The target is a DUF5615 domain-containing protein from Pseudonocardiales.

Target sequence: MTASLLLDEMFPHTLADTLRDKGHDVTAVLAMVELVGRDDATVLDAARAAGRCLVTENVRDFALLARYTRHAGILFVAARRWPKTRAALPRLANALHETVAAGRLPGPDDRRWLT

Starting binder sequence: SLPEVYQGAIAVLYEGPELARAFAEALVAEARRTGEPPSEIARRVIKRLKRRMPVKRERLDRVLESALAELRRLGQ

Here is the predicted structure of the unmutated complex.
């Protein structure tokens, strides 16, 4: 099973590359001139319009925005649980891959935590 | 480009200060495009990341310090 994801700006670009190597359709805010530096509402709407689940560590802002805005799903990543150092990044990439493979990615207007 | 500047900041943050030269080079390239000093771009990007990321602000201060040191070595 594969998925369409948008990685928020705090994720290293190599995470997107790794997920693409696992067969997922992944874009990143850091690779998109039209999204880098833009507000949360713009980023969430771009993810919705493209049918992409947003992956983010910015829980407070997106949880608040999601109460009032339709979206294609939000997957929250707890920064304390999922370090993004070079040594730790493969574990994060595998957790994301397994979440998709198990059919546990959030659907439209739904939100979940990466576990 | 601005994406490359953000990518450079994130790389220094998570992979270490040895990547500060690449971050500084991205800052110089963006500065040439916009006409803004590379140090001002660095400060603005780091300020935004401090607001959005759940990391200790001191870590992002160190990223900025590393970039400014590399900019001085590049004559910027």
């Amino acid at each position: 099973m594969t998925a369409s994801l948008l990685l928020d700006e705090m994720f290293p670009h190599t995470l997107a590359d790794t997920l693409r190597d696992k067969g997922h359709d992944v874009t990143a805010v850091l690779a998109m001139v039209e999204l880098v530096g833009r507000d949360d509402a713009t980023v969430l709407d771009a993810a919705r319009a493209a049918g992409r689940c947003l992956v983010t560590e910015n829980v407070r802002d997106f949880a608040l925005l999601a109460r009032y805005t339709r979206h294609a799903g939000i997957l929250f990543v707890a920064a304390r649980r999922w370090p993004k150092t070079r040594a730790a990044l493969p574990r994060l990439a595998n957790a994301l891959h397994e979440t998709v493979a198990a059919g546990r990615l959030p659907g439209p207007d739904d939100r979940r935590w990466l576990t | 480009s601005l994406p490359e500047v953000y990518q450079g900041a994130i790389a220094v943050l998570y992979e270490g200060p040895e990547l500060a030269r690449a971050f500084a080079e991205a800052l110089v390239a963006e500065a040439r495009r916009t006409g803004e000093p590379p140090s001002e771009i660095a400060r603005r990007v780091i300020k935004r990341l401090k607001r959005r990321m759940p990391v200790k602000r001191e870590r992002l201060d160190r990223v900025l310090e590393s970039a400014l040191a590399e900019l001085r070595r590049l004559g910027q």

All structures and outcomes here are computed predictions, and none reflects a measured affinity.

Step 1. What does glycine in place of Pro3, in the binder's first helix, do?

Result: The predicted effect is positive. Proline rests against target Val33 and Val36, whereas glycine only grazes Leu30 and Val36. Binder Gln7 also loses its hydrogen bond to the backbone of target Leu30, so the contacts do not explain the gain. This design becomes the template, the best so far, on which further edits are made.

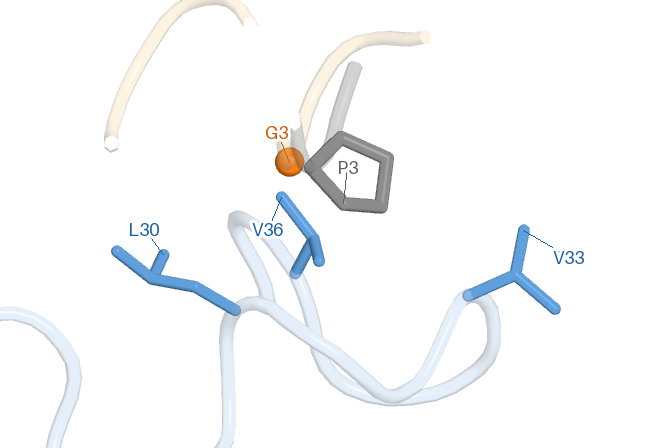
Glycine in place of Pro3 near target Leu30, Val33 and Val36, with the old side chain gray, the new orange and the target's residues blue. Dashes in these pictures mark polar contacts in a single prediction; the text goes by what most predictions agree on, which may be fewer bonds.

Step 2. How does the template fare with glutamate in place of Arg48, in its third helix?

Result: The predicted effect is strongly negative. Arginine forms a salt bridge with target Glu9 and hydrogen bonds to the backbone of Gly37 and Arg38. Glutamate cannot donate those bonds and would probably repel Glu9. The variant has no reliable modelled placement, and the template stays.

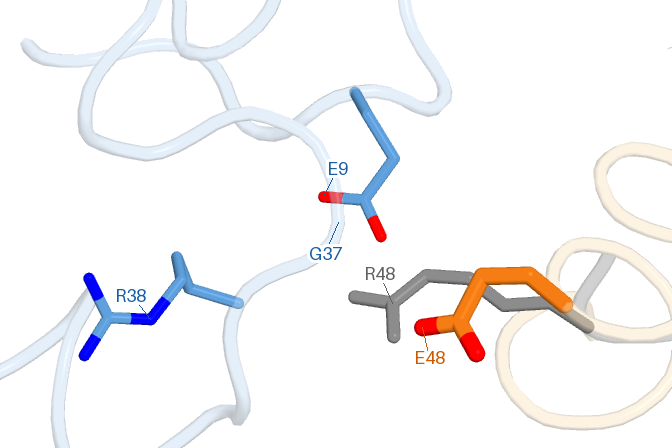
Glutamate in place of Arg48, with target Glu9, Gly37 and Arg38.

Step 3. What happens with methionine in place of Ile10, in the binder's first helix?

Result: The edit has a negative predicted effect and is dropped. Isoleucine lies against target Met10 and Pro12, while the new side chain keeps only Met10. A branched, less flexible residue may fill this hydrophobic patch better.

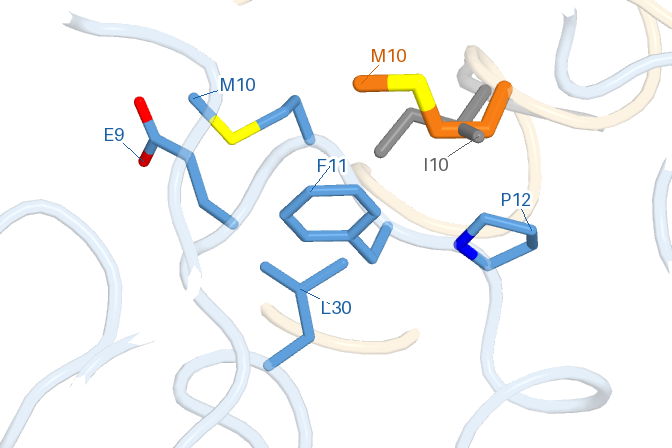
Methionine in place of Ile10, with target Glu9, Met10, Phe11, Pro12 and Leu30.

Step 4. What about arginine in place of Glu15, further along that helix?

Result: The template is kept, as the predicted effect is strongly negative. A salt bridge with target Arg86 gives way to positive charges close together, and repulsion is the likely cost.

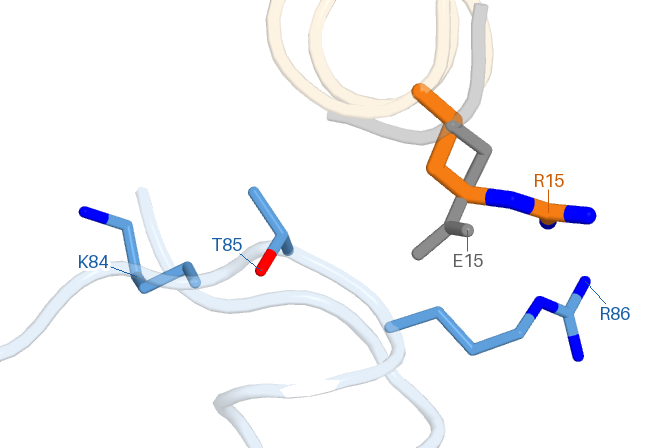
Arginine in place of Glu15, with target Lys84, Thr85 and Arg86.

Step 5. What comes of lysine in place of Glu18, in the binder's second helix, with glutamate in place of Arg52, in its third?

Result: Together they have a strongly negative predicted effect and are discarded. Glu18 has no lasting contact with the target, while Arg52 forms salt bridges with target Asp8, Glu9 and Asp40. The variant cannot be placed with confidence, and this step alone cannot separate the edits.

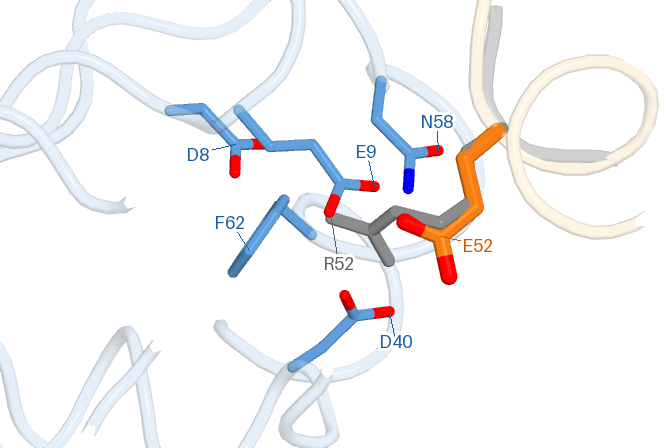
Glutamate in place of Arg52, laid onto the earlier design's pose, with target Asp8, Glu9, Asp40, Asn58 and Phe62.

Step 6. How does the binder respond to arginine in place of Tyr14, in the first helix, plus glutamine in place of Arg48?

Result: The predicted effect is strongly negative, so neither edit is kept. Tyr14 lies against target Lys84 and hydrogen bonds to it, and arginine could repel that lysine. Glutamine lacks the charge that pairs Arg48 with target Glu9. No dependable pose emerges, and either edit could be responsible.

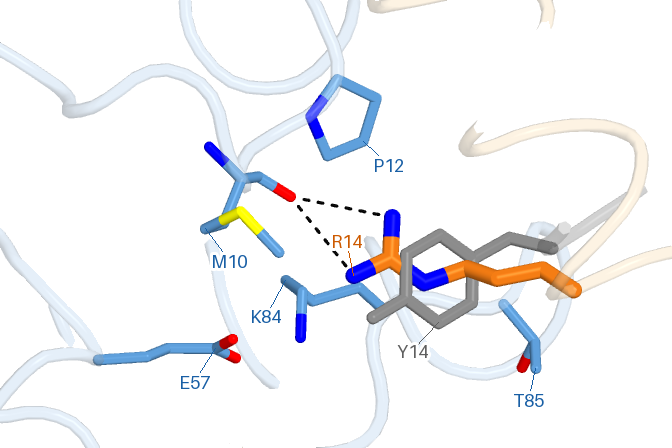
Arginine in place of Tyr14, with target Met10, Pro12, Glu57, Lys84 and Thr85.

Step 7. What does glutamate in place of Arg52 do alone?

Result: Its predicted effect is strongly negative, and the template stands. The binder's placement is again uncertain, probably because an acid cannot replace arginine among target Asp8, Glu9 and Asp40. This edit is enough to account for step 5, leaving the effect of binder Lys18 unknown.

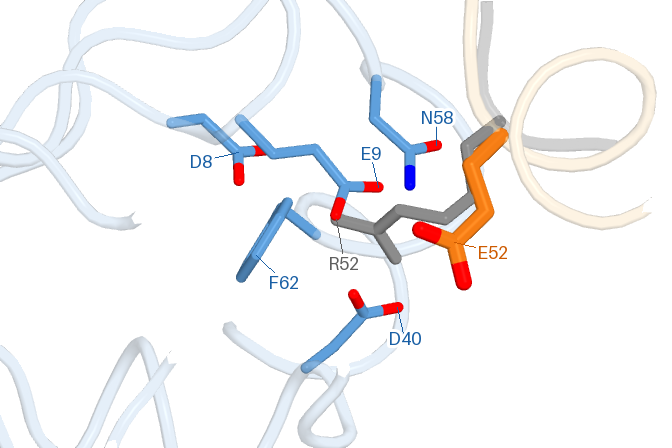
Glutamate in place of Arg52, overlaid on the earlier design's pose, with target Asp8, Glu9, Asp40, Asn58 and Phe62.

Step 8. What follows from tryptophan in place of Gly3?

Result: A strongly negative predicted effect rules it out. Glycine just brushes target Leu30 and Val36, and with tryptophan the binder finds no convincing pose. There may be too little room for so large a ring.

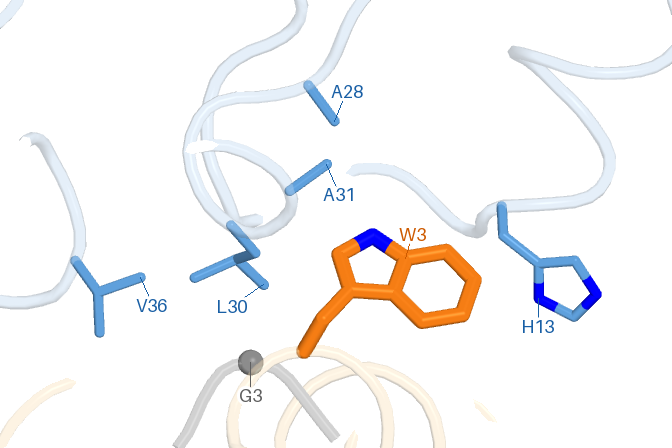
Tryptophan in place of Gly3, with target His13, Ala28, Leu30, Ala31 and Val36.

Step 9. What about phenylalanine in place of Leu49, in the binder's third helix, with histidine in place of Pro54, in its fourth?

Result: The predicted effect is positive, and both edits enter the template. Proline sits against target Glu57 and Ala79. Histidine keeps the Ala79 contact and hydrogen bonds to the Glu57 backbone. Neither residue at position 49 touches the target consistently in this comparison, and binder Arg52 loses its salt bridge with target Asp8 and its packing on Glu9. The new hydrogen bond may help, but neither edit can be credited alone.

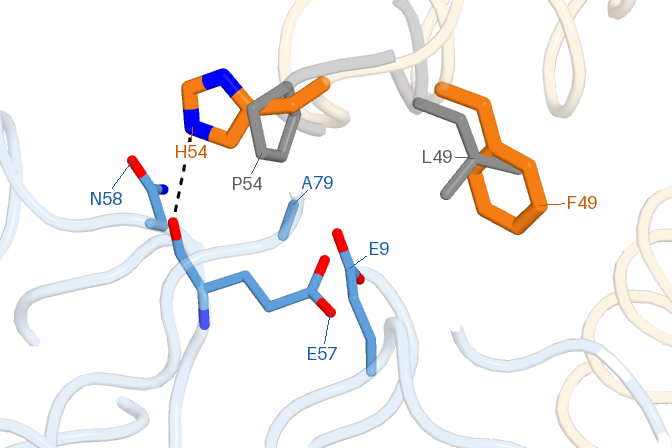
Histidine in place of Pro54 and phenylalanine in place of Leu49, with target Glu9, Glu57, Asn58 and Ala79.

Step 10. How does aspartate in place of Tyr14 fare?

Result: The predicted effect is strongly negative, and tyrosine stays. Aspartate still touches target Lys84, trading the hydrogen bond for a salt bridge. Elsewhere, binder Ile10 leaves target Pro12, binder His54 leaves target Ala79, and binder Glu15 swaps its salt bridge with target Arg86 for a backbone hydrogen bond and contact with Thr85. The ring's bulk may help seat the helix in a way a charge pair cannot.

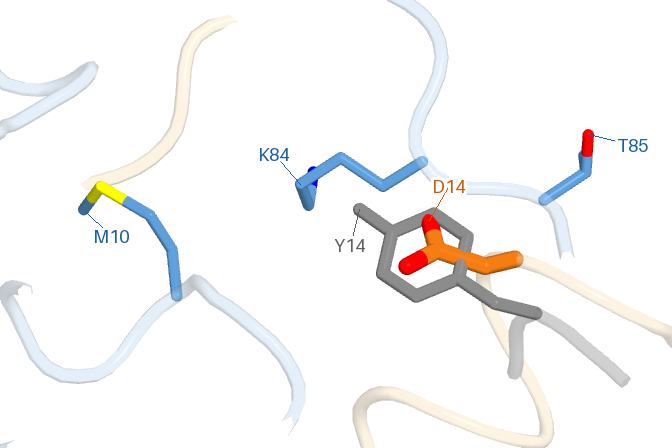
Aspartate in place of Tyr14, with target Met10, Lys84 and Thr85.

Step 11. What does tyrosine in place of Lys56, in the binder's fourth helix, do?

Result: With a positive predicted effect, it joins the template. Lysine makes no steady contact, whereas tyrosine nestles against target Met10 and Ala79 and hydrogen bonds to Glu57 and Lys84. A ring tipped with a hydroxyl seems to suit this partly hydrophobic, partly charged site.

The surroundings shift too. Binder Tyr14 moves its hydrogen bond from target Lys84 to the Met10 backbone and gains contact with Pro12, and binder Ile10 reaches target Phe11. Binder Glu15 loses its salt bridge with target Arg86, and binder His54 its contact with target Ala79.

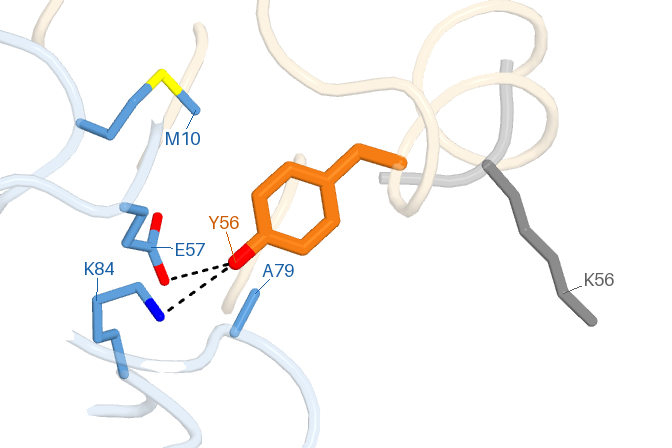
Tyrosine in place of Lys56, with target Met10, Glu57, Ala79 and Lys84.

Step 12. What happens with aspartate in place of Gly3 and aspartate in place of Arg48?

Result: The pair's predicted effect is strongly negative, leaving the template unchanged. Binder Asp3 hydrogen bonds to target His13 and touches Leu30. Binder Asp48 only skims target Gly37, without arginine's salt bridge to Glu9 or its backbone hydrogen bonds. Step 2 makes position 48 the likelier cause, though the edits are not separated here.

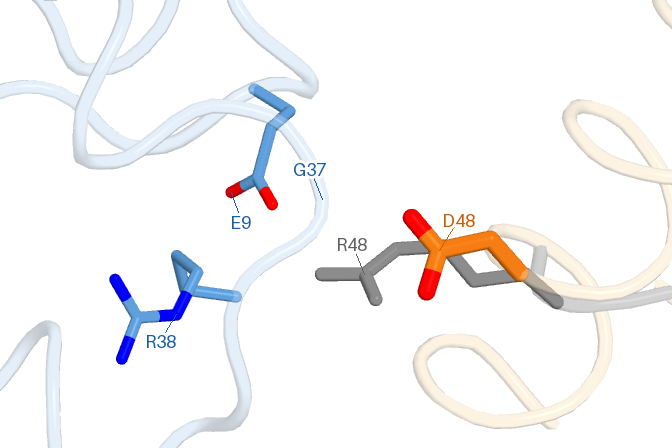
Aspartate in place of Arg48, with target Glu9, Gly37 and Arg38.

Step 13. What comes of tyrosine in place of Arg52?

Result: Arginine is retained, since the predicted effect is strongly negative. Tyrosine hydrogen bonds to target Glu9 and lies against Met10 and Asn58, but the salt bridges with Glu9 and Asp40 are gone. Binder Tyr56 also loses its hydrogen bond to target Glu57. Neutral contacts apparently cannot replace a positive charge here.

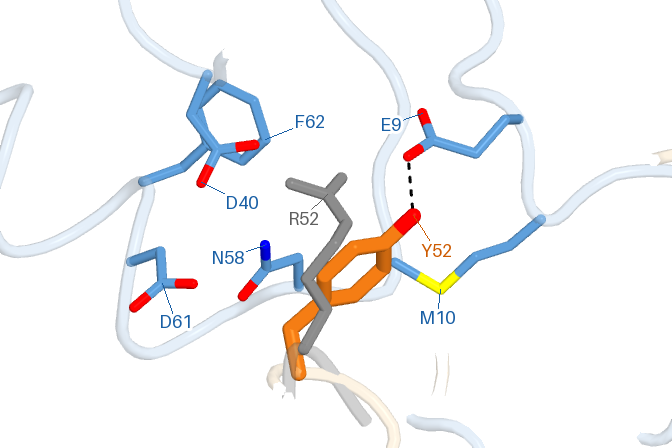
Tyrosine in place of Arg52, with target Glu9, Met10, Asp40, Asn58, Asp61 and Phe62.

Step 14. How does the template take asparagine in place of Arg48?

Result: The predicted effect is strongly negative, and the edit is set aside. Short, neutral asparagine holds none of arginine's contacts with target Glu9, Gly37 and Arg38, although binder Arg52 picks up a hydrogen bond to the Arg38 backbone. A loss without any added acid suggests that arginine's reach and charge matter in themselves.

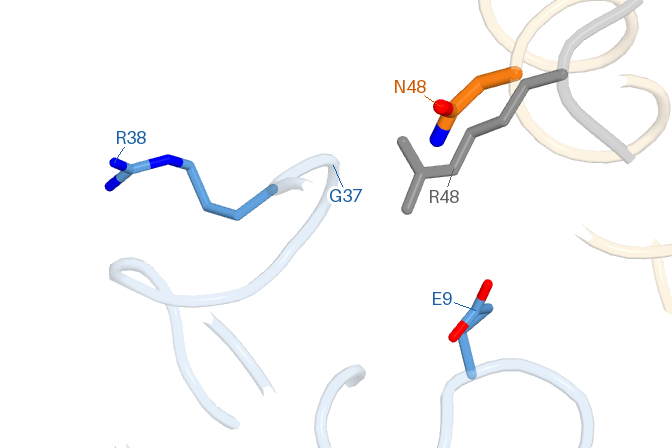
Asparagine in place of Arg48, with target Glu9, Gly37 and Arg38.

Step 15. What about aspartate in place of Arg52?

Result: This edit has a strongly negative predicted effect and is not kept. Aspartate touches target Met10, but instead of forming salt bridges it sits near the like charges of Glu9, Asp40 and Asp61. The binder's first helix also loses contacts with target Phe11, His13 and Gly37, so repulsion may unsettle the wider interface.

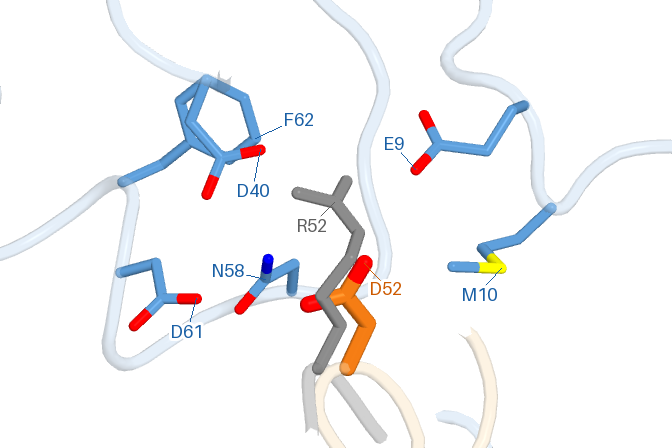
Aspartate in place of Arg52, with target Glu9, Met10, Asp40, Asn58, Asp61 and Phe62.

Step 16. What does isoleucine in place of Leu2, at the start of the binder's first helix, do?

Result: The predicted effect is negative, so leucine remains. Both side chains rest on target Val36, and that contact does not explain the difference. Farther away, binder Phe49 loses touch with target Met10, and binder Met53 with target Glu57 and Asn58, which may reflect a small shift in seating.

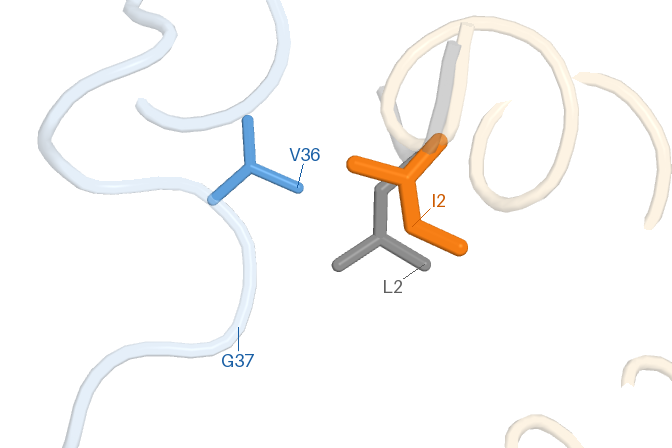
Isoleucine in place of Leu2, with target Val36 and Gly37.

Step 17. What follows from threonine in place of Glu15?

Result: A negative predicted effect leaves the template as it is. Glutamate by now lies against target Thr85 and Arg86 and hydrogen bonds to the Arg86 backbone. Threonine keeps no stable contact, perhaps because it is too short.

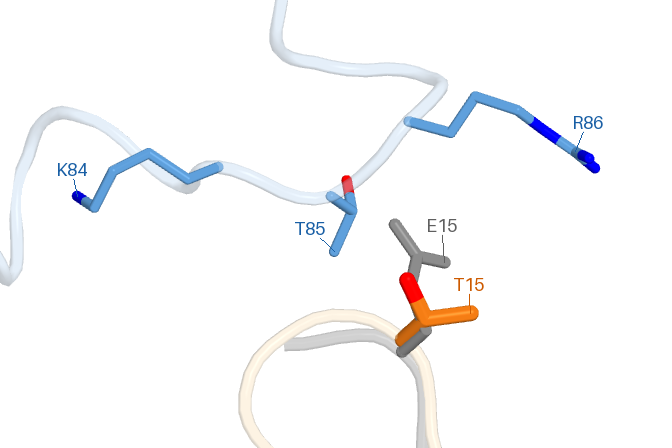
Threonine in place of Glu15, with target Lys84, Thr85 and Arg86.

The best design overall comes from step 11 and carries Gly3, Phe49, His54 and Tyr56. Its modelled interface is confident, and its predicted gain over the start is large.

Final binder sequence: SLGEVYQGAIAVLYEGPELARAFAEALVAEARRTGEPPSEIARRVIKRFKRRMHVYRERLDRVLESALAELRRLGQ

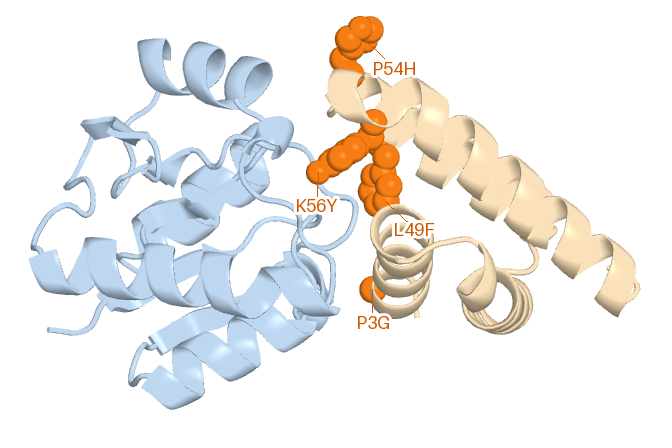
The whole final complex, with the target pale blue, the binder pale orange and side chains that differ from the start as orange spheres.

For this target, the predictions favor arginine at binder positions 48 and 52. Arg48 pairs with target Glu9 and reaches the backbone of Gly37 and Arg38, while Arg52 pairs with Glu9 and Asp40. Every variant with an acidic or neutral replacement at either position fares far worse.

Around target Met10, they favor hydrophobic and aromatic side chains: branched Ile10, Tyr14 and Tyr56, whose hydroxyl also reaches target Glu57 and Lys84. Binder Met53 and Phe49 add packing there, though Phe49 is tested only together with His54. At the edges, they favor binder Leu2 and Tyr6 against target Val36, glycine at position 3, and glutamate at position 15 beside target Arg86.

They argue against great bulk at binder position 3, a positive or short side chain at 15, and giving up the ring at 14, even for a new salt bridge.